# Minibinder variants against a Haloarcula DUF3368 domain-containing protein

The target was a DUF3368 domain-containing protein from an unclassified Haloarcula.

Target sequence: MRNNELVVSDTSPLLNLALIDQLSLLKSQFSGITVPRQVWDELTDGEAGVDALRSLHDDEFLTITEVEQSHLFTEIFHELDLGETAAICHAIEHGADLILLDEKDGRQVARRHNLSERVSSGYCSAEPMLETLS

Starting binder sequence: MSRSERIAKIFVEIAEKLAEKLGVKEVEVHEAKSPEEAFEIADEIEKELGNDVYFSMGALWKDDEGKPKIAEIISETEDEDIVIVISVV

All structures and effects on binding described here were computational predictions, not measurements.

## 1. Mutant R3E/E46N

The binder replacements R3E/E46N were predicted to weaken binding, and the starting design remained the reference. In helix 1, R3 had formed salt bridges with target E5 and D97; glutamate paired with target R2 but lay near the similarly charged E5. In helix 2, N46 exchanged a salt bridge with target R107 for a hydrogen bond to target E103. Either lost pairing could have contributed.

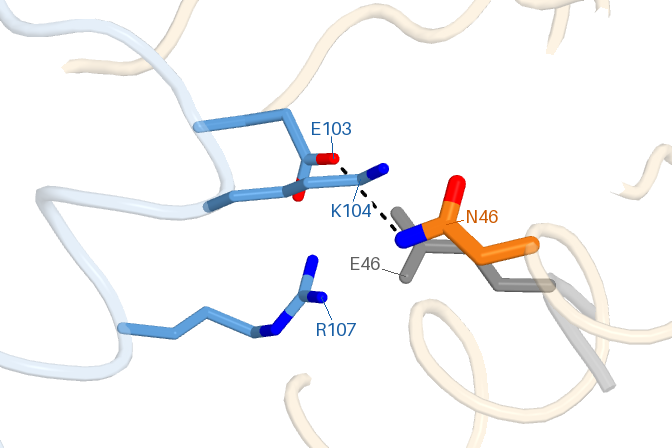
E46N with target E103, K104 and R107, showing the old side chain in gray, the new one in orange and target residues in blue. Here and below, any dashes link polar atoms that lie close in one sampled model; the text goes by what most predictions agree on, which may be fewer bonds.

## 2. Mutant K25E/P35Q

K25E/P35Q left the modelled interaction essentially unchanged and was not retained. Binder loop position 25 made no persistent target contact with either charge, and Q35 in helix 2 only grazed target A110. Both sites appeared peripheral.

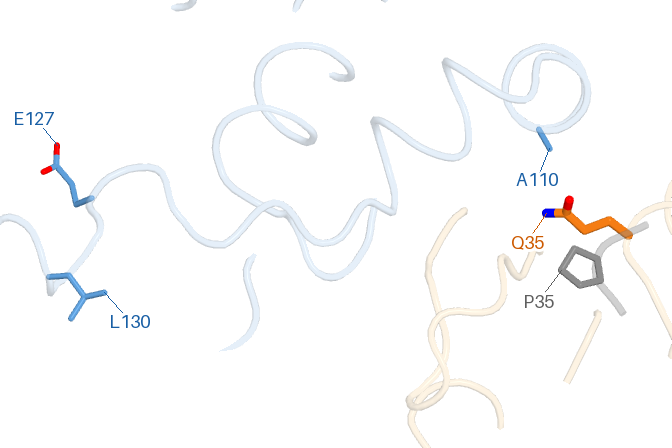
P35Q with target A110, E127 and L130.

## 3. Mutant G58E/W61Y

G58E/W61Y outperformed the reference in silico and took its place. In binder strand 2, E58 kept glycine's backbone hydrogen bonding to target L101 and added side-chain contact with target E103 and G106. Y61, like the tryptophan, rested against target L98. Nearby, binder A59 reached L98 and binder I7 reached target F30, while binder E72 lost its salt bridge to target R107. Fuller packing may have explained the gain, but the two replacements were not separated.

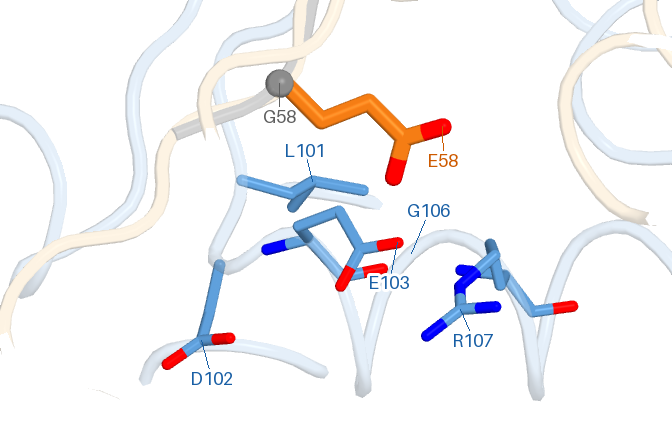
G58E with target L101, D102, E103, G106 and R107.

## 4. Mutant V27I/E44R

With V27I/E44R, predicted binding was about the same, and the reference was kept. Neither binder position, in strand 1 and helix 2 respectively, engaged the target before or after, which probably explained why even a charge reversal was tolerated.

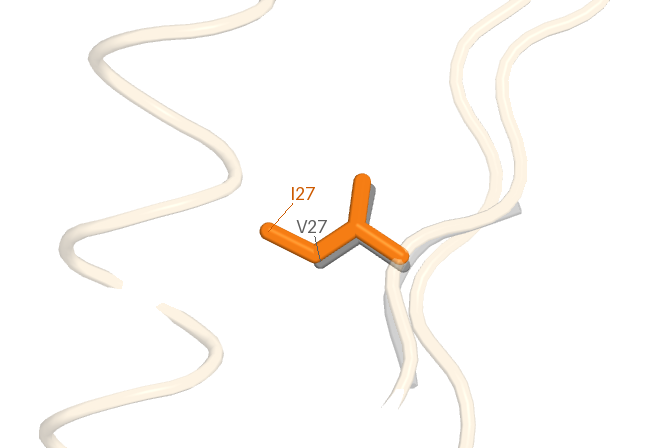
V27I, with no target residue near enough to be drawn.

## 5. Mutant H30Y/E36D/F39V

The modelled interface deteriorated with H30Y/E36D/F39V, which was discarded. Binder F39 in helix 2 had lain against target R107 and A110, and the shorter valine reached neither. Binder I74 also lost contact with target E103. Positions 30 and 36 stayed clear of the target, making removal of the aromatic ring the likeliest cause.

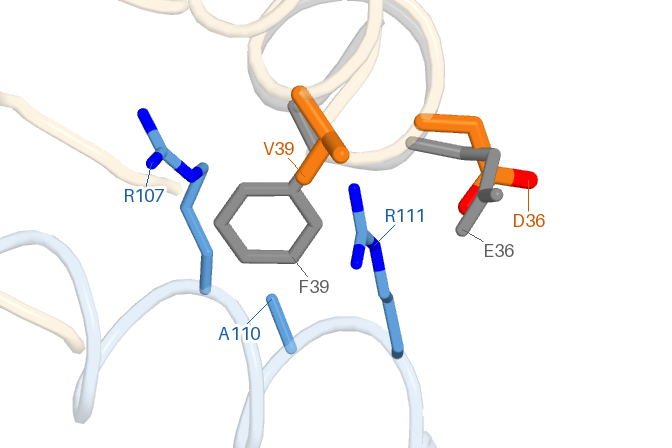
F39V and E36D with target R107, A110 and R111.

## 6. Mutant R6L/A59M

R6L/A59M was predicted to weaken binding greatly and was dropped. Binder R6 in helix 1 had formed a salt bridge with target E5 and a hydrogen bond to the backbone of target Q29; a leucine side chain could supply neither. M59 extended beyond alanine's contact with target L98 to V7, F30 and L100. This added hydrophobic contact either failed to compensate or crowded the interface.

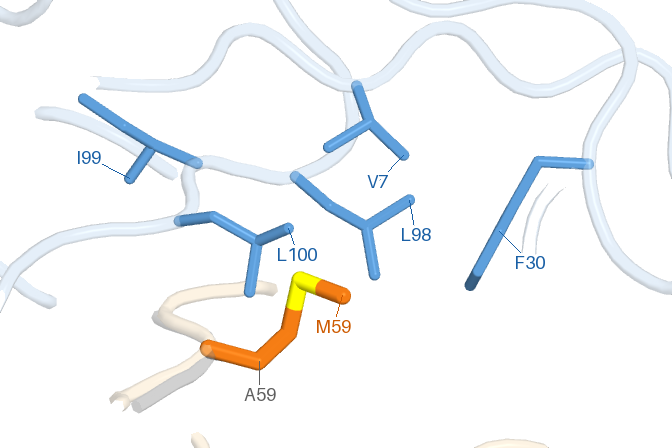
A59M with target V7, F30, L98, I99 and L100.

## 7. Mutant K17E/Y61H

The modelled interaction became much weaker with K17E/Y61H, so the reference stood. Binder position 17 in helix 1 shifted from target Q22 to L25. H61 still met target L98, but binder I7, S56 and M57 lost packing against target F30, E103 and L100, respectively. A smaller, more polar ring may have supported this hydrophobic region poorly, although the charge reversal could also have been responsible.

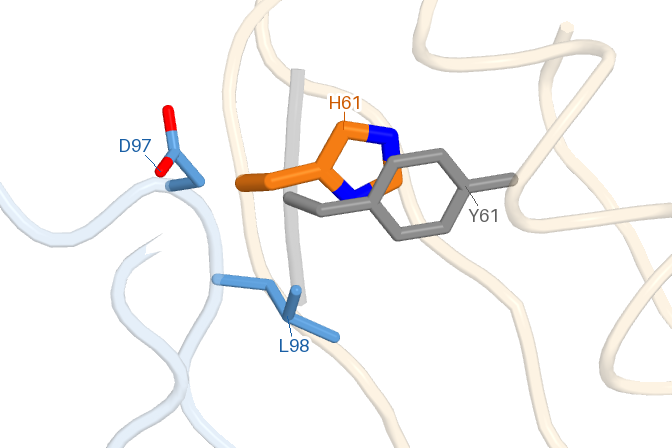
Y61H with target D97 and L98.

## 8. Mutant E36D/L60I/K62R

E36D/L60I/K62R performed on a par with the reference in silico and was not adopted. In binder strand 2, I60 preserved backbone pairing with target I99 while its side-chain contact moved from I99 to target G106. R62, like lysine, only brushed target D97, and D36 stayed out of contact. These conservative replacements appeared to yield an equivalent fit.

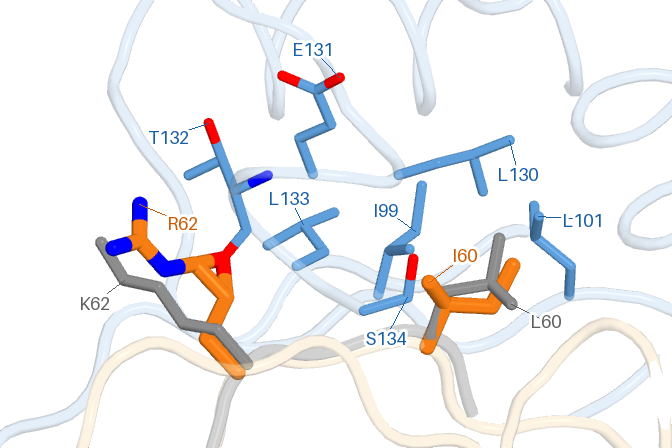
L60I and K62R with target I99, L101 and L130 to S134.

## 9. Mutant K21H/A59G

K21H/A59G had no clear effect on predicted binding, leaving the reference in place. H21 in binder helix 1 kept contact with target I20 but lost the salt bridge to target D21. G59 gave up firm contact with target L98, and binder I7 left target F30 and L98. Binder F11 newly met target L100, perhaps offsetting these losses.

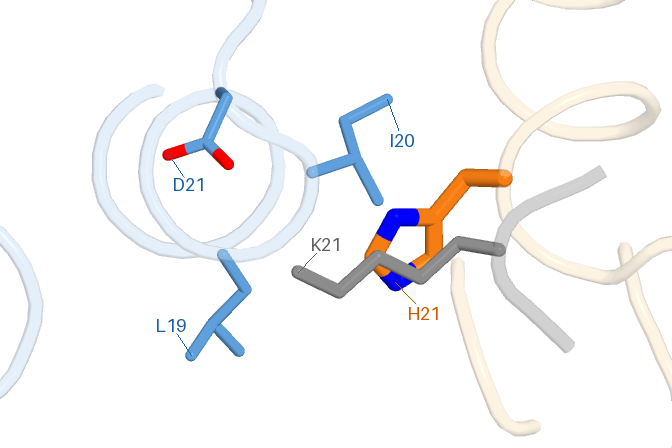
K21H with target L19, I20 and D21.

## 10. Mutant F55L/E58M/E72H

The modelled interface held level with F55L/E58M/E72H, which was not carried forward. Binder L55 kept contact with target N16 but lost I20. M58 maintained backbone pairing with target L101 and added side-chain contact there. In strand 3, H72 replaced an unfavorable charge pairing with target E103 by a hydrogen bond, while binder R6 lost its salt bridge to target E5. Gains and losses may have cancelled.

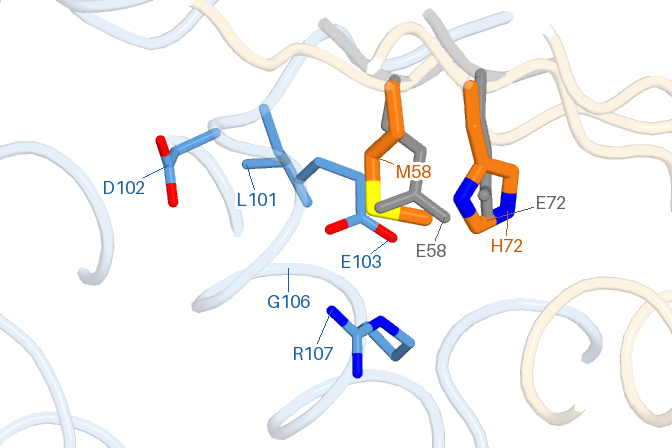
E58M and E72H with target L101, D102, E103, G106 and R107.

## 11. Mutant K21I/N51Q/L60K

K21I/N51Q/L60K underperformed by a wide margin in silico and was rejected. Binder I21 left target I20 and D21 for Q22, and loop residue Q51 lost a marginal contact with target K104. K60 kept backbone pairing with target I99 but no longer packed against it. Because K21H had shed the D21 salt bridge without evident cost, a charge at the hydrophobic position 60 was a plausible cause, though not an isolated one.

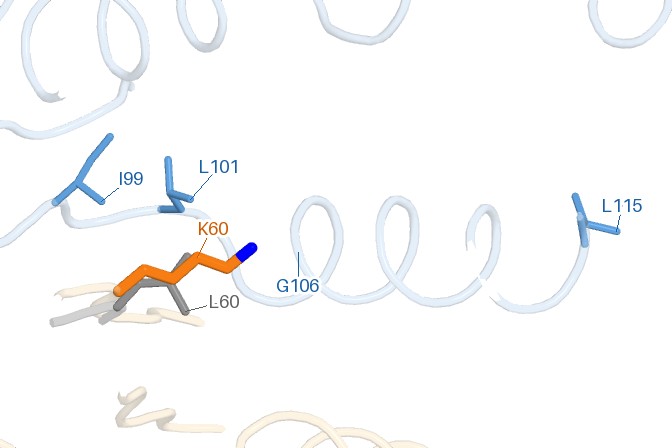
L60K with target I99, L101, G106 and L115.

## 12. Mutant F39Q/K62L

Predicted binding weakened with F39Q/K62L, and the reference was unchanged. Binder Q39 only skimmed target R107, whereas phenylalanine had covered R107 and A110. Position 62 remained marginal to target D97, and binder L60 lost side-chain contact with target I99. Together with F39V, this suggested a need for a large nonpolar surface at position 39.

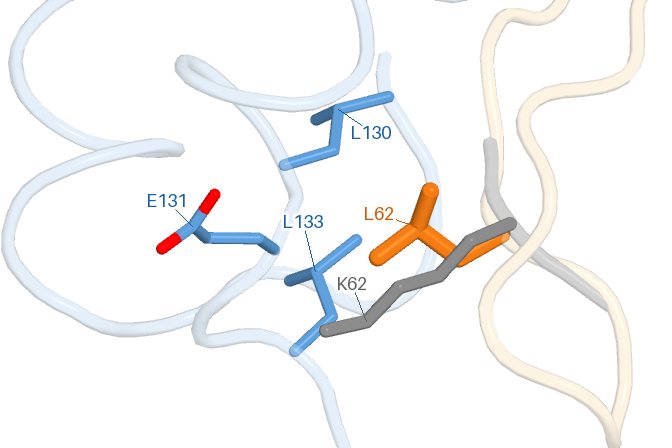
K62L with target L130, E131 and L133, the old binder superimposed on the new pose.

## 13. Mutant R6L/E46Q/K62H

R6L/E46Q/K62H made the modelled interaction weaker and was set aside. Binder L6 again forfeited the polar bonds to target E5 and Q29. Q46 held target R107 by a hydrogen bond instead of a salt bridge. H62 gained a hydrogen bond to the backbone of target S116 and contact with S120, but this did not rescue the mutant. Suspicion fell on the recurring loss of R6.

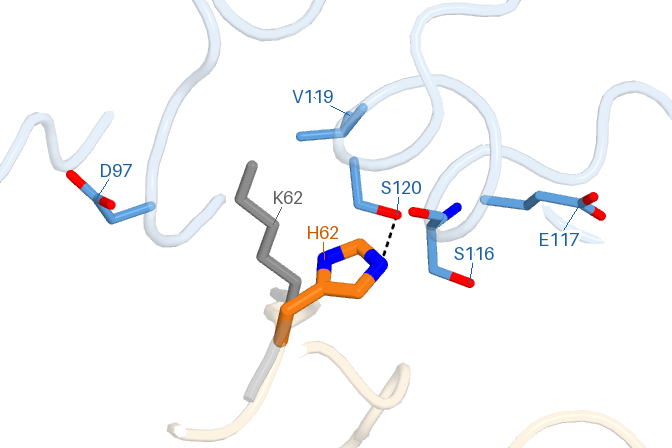
K62H with target D97, S116, E117, V119 and S120.

## 14. Mutant K21R/E46D

K21R/E46D matched the reference in silico and was not kept. Both binder replacements conserved charge and contacts: R21 lay against target I20 and paired with D21, while D46 paired with target R107 and remained near the acidic E103. Side-chain length seemed to matter little here.

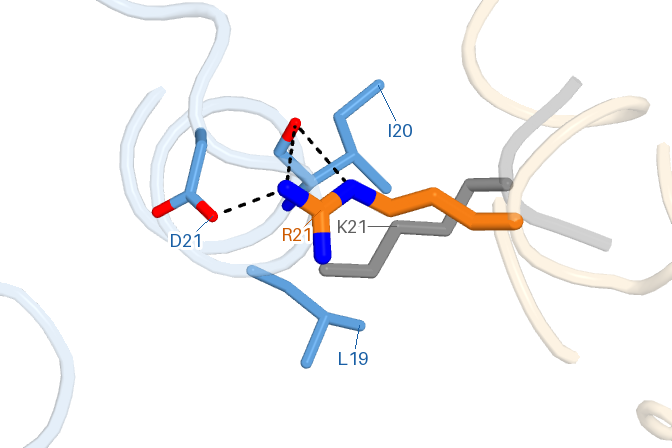
K21R with target L19, I20 and D21.

## 15. Mutant R3Y/I14L/P68R

The modelled interface deteriorated with R3Y/I14L/P68R, and the reference was retained. Binder Y3 replaced the salt bridge to target E5 with a hydrogen bond and packing. L14 in helix 1 kept target L25 but lost L17, and binder S56 lost hydrogen bonds to target N16 and E103. A new salt bridge from R68 in strand 3 to target E117 apparently could not offset these losses.

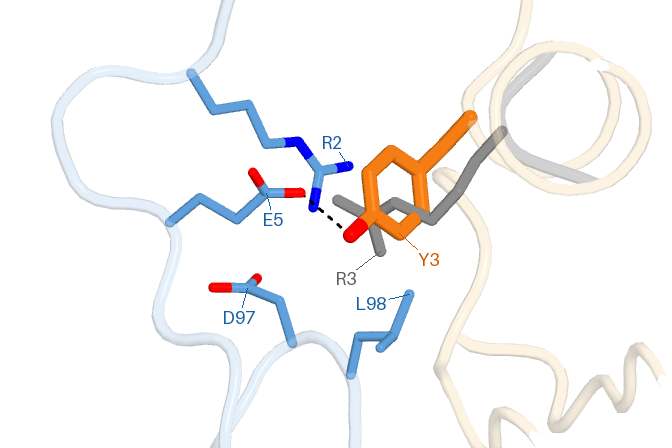
R3Y with target R2, E5, D97 and L98.

## 16. Mutant R6N/L60A/E72Y

R6N/L60A/E72Y was predicted to weaken binding sharply and was discarded. Binder N6 made no lasting target contact. A60 retained backbone pairing with target I99, but its methyl group met target S116 instead. Y72 left target E103 and only grazed V109, and binder F55 lost target I20. Shortening the side chains at both 6 and 60 probably contributed, in unknown proportions.

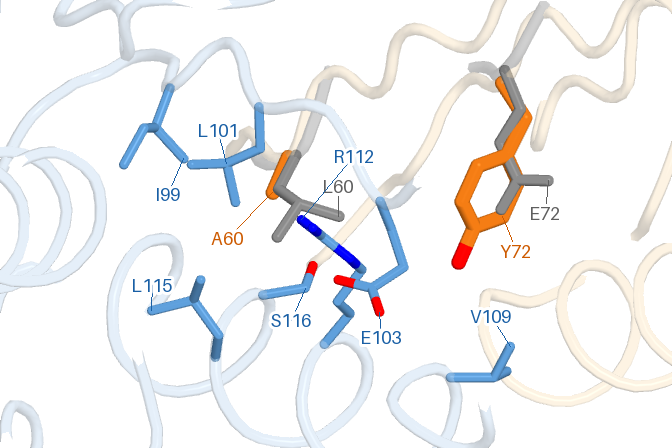
L60A and E72Y with target I99, L101, E103, V109, R112, L115 and S116.

## 17. Mutant I10L/E36D/L60I

The modelled interaction grew stronger with I10L/E36D/L60I, which became the reference. In binder helix 1, L10 kept target Q29 and F30 and additionally reached L25, while R6 gained a hydrogen bond to Q29. I60 stayed backbone-paired with target I99, its side chain now meeting target G106, L115 and S116. D36 made no contact. Since E36D/L60I had been neutral alongside K62R, I10L was the likeliest source of the gain, perhaps in concert with I60.

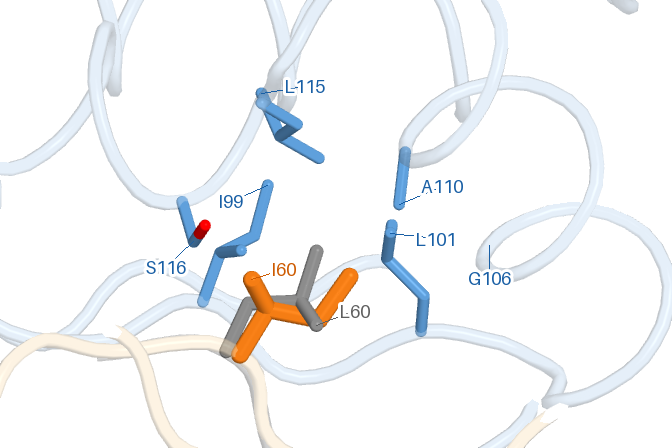
L60I with target I99, L101, G106, A110, L115 and S116.

## 18. Mutant E46R/K62R

E46R/K62R left predicted binding close to that of the new reference and was not adopted. Binder R46 formed a salt bridge with target E103 but now faced the positive R107, reversing glutamate's situation. With opposite target charges side by side, either binder charge apparently met both attraction and repulsion. R62 kept contact with target S120 and added backbone hydrogen bonding to D97, without net benefit.

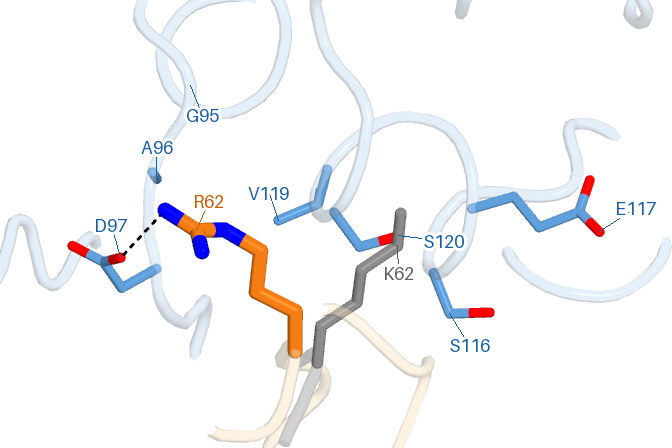
K62R with target G95, A96, D97, S116, E117, V119 and S120.

## 19. Mutant E46Y/E58Y

E46Y/E58Y neither outperformed nor underperformed in silico, and the reference was kept. Both binder tyrosines lay against target R107, and Y58 preserved backbone pairing with target L101 and contact with E103. Aromatic packing and the removal of negative charge near E103 may have balanced the loss of the E46 salt bridge.

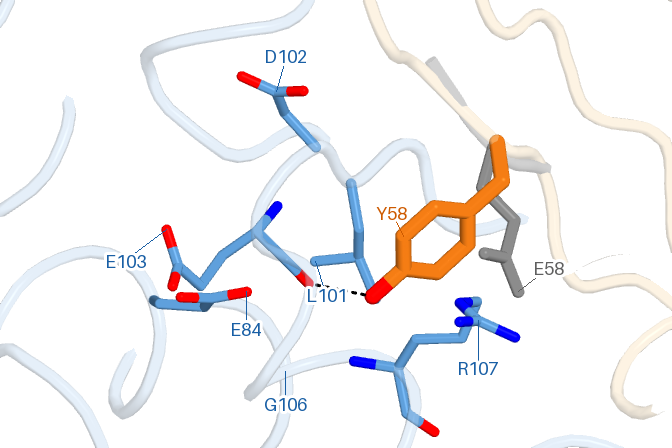
E58Y with target E84, L101, D102, E103, G106 and R107.

## Final design and preferences of the target

The best design was mutant 17, which carried I10L/E36D/G58E/L60I/W61Y relative to the start and outperformed it in silico, with a confidently predicted interface.

Final binder sequence: MSRSERIAKLFVEIAEKLAEKLGVKEVEVHEAKSPDEAFEIADEIEKELGNDVYFSMEAIYKDDEGKPKIAEIISETEDEDIVIVISVV

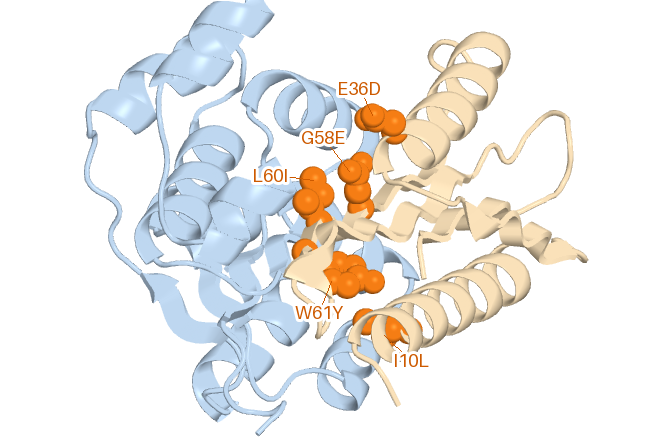
The final complex, with the target in pale blue, the binder in pale orange and side chains differing from the start as orange spheres.

The predictions favored a binder strand paired through the backbone of positions 58 and 60 with target L101 and I99, flanked by hydrophobic contacts. The preferred side chains were isoleucine or leucine at 60, a small residue at 59 and a large aromatic such as tyrosine at 61, over target L98. Glutamate, methionine and tyrosine were all accommodated at 58, and binder M57 lay against target P13, L17 and L100.

In binder helix 1, the predictions favored arginines at 3 and 6 near target E5, with nonpolar I7, L10 and I14 covering target L98, F30, L25 and L17. In helix 2, they favored phenylalanine at 39 against target R107, A110 and R111. Binder positions 21 and 46 tolerated some replacements that removed their original salt bridges, and added contacts at 62 brought no evident gain.

Although these inferences came from combined replacements, the predictions argued against removing R3, R6 or F39, and against lysine or alanine at 60. They also disfavored the combinations containing A59M, K17E/Y61H or I14L.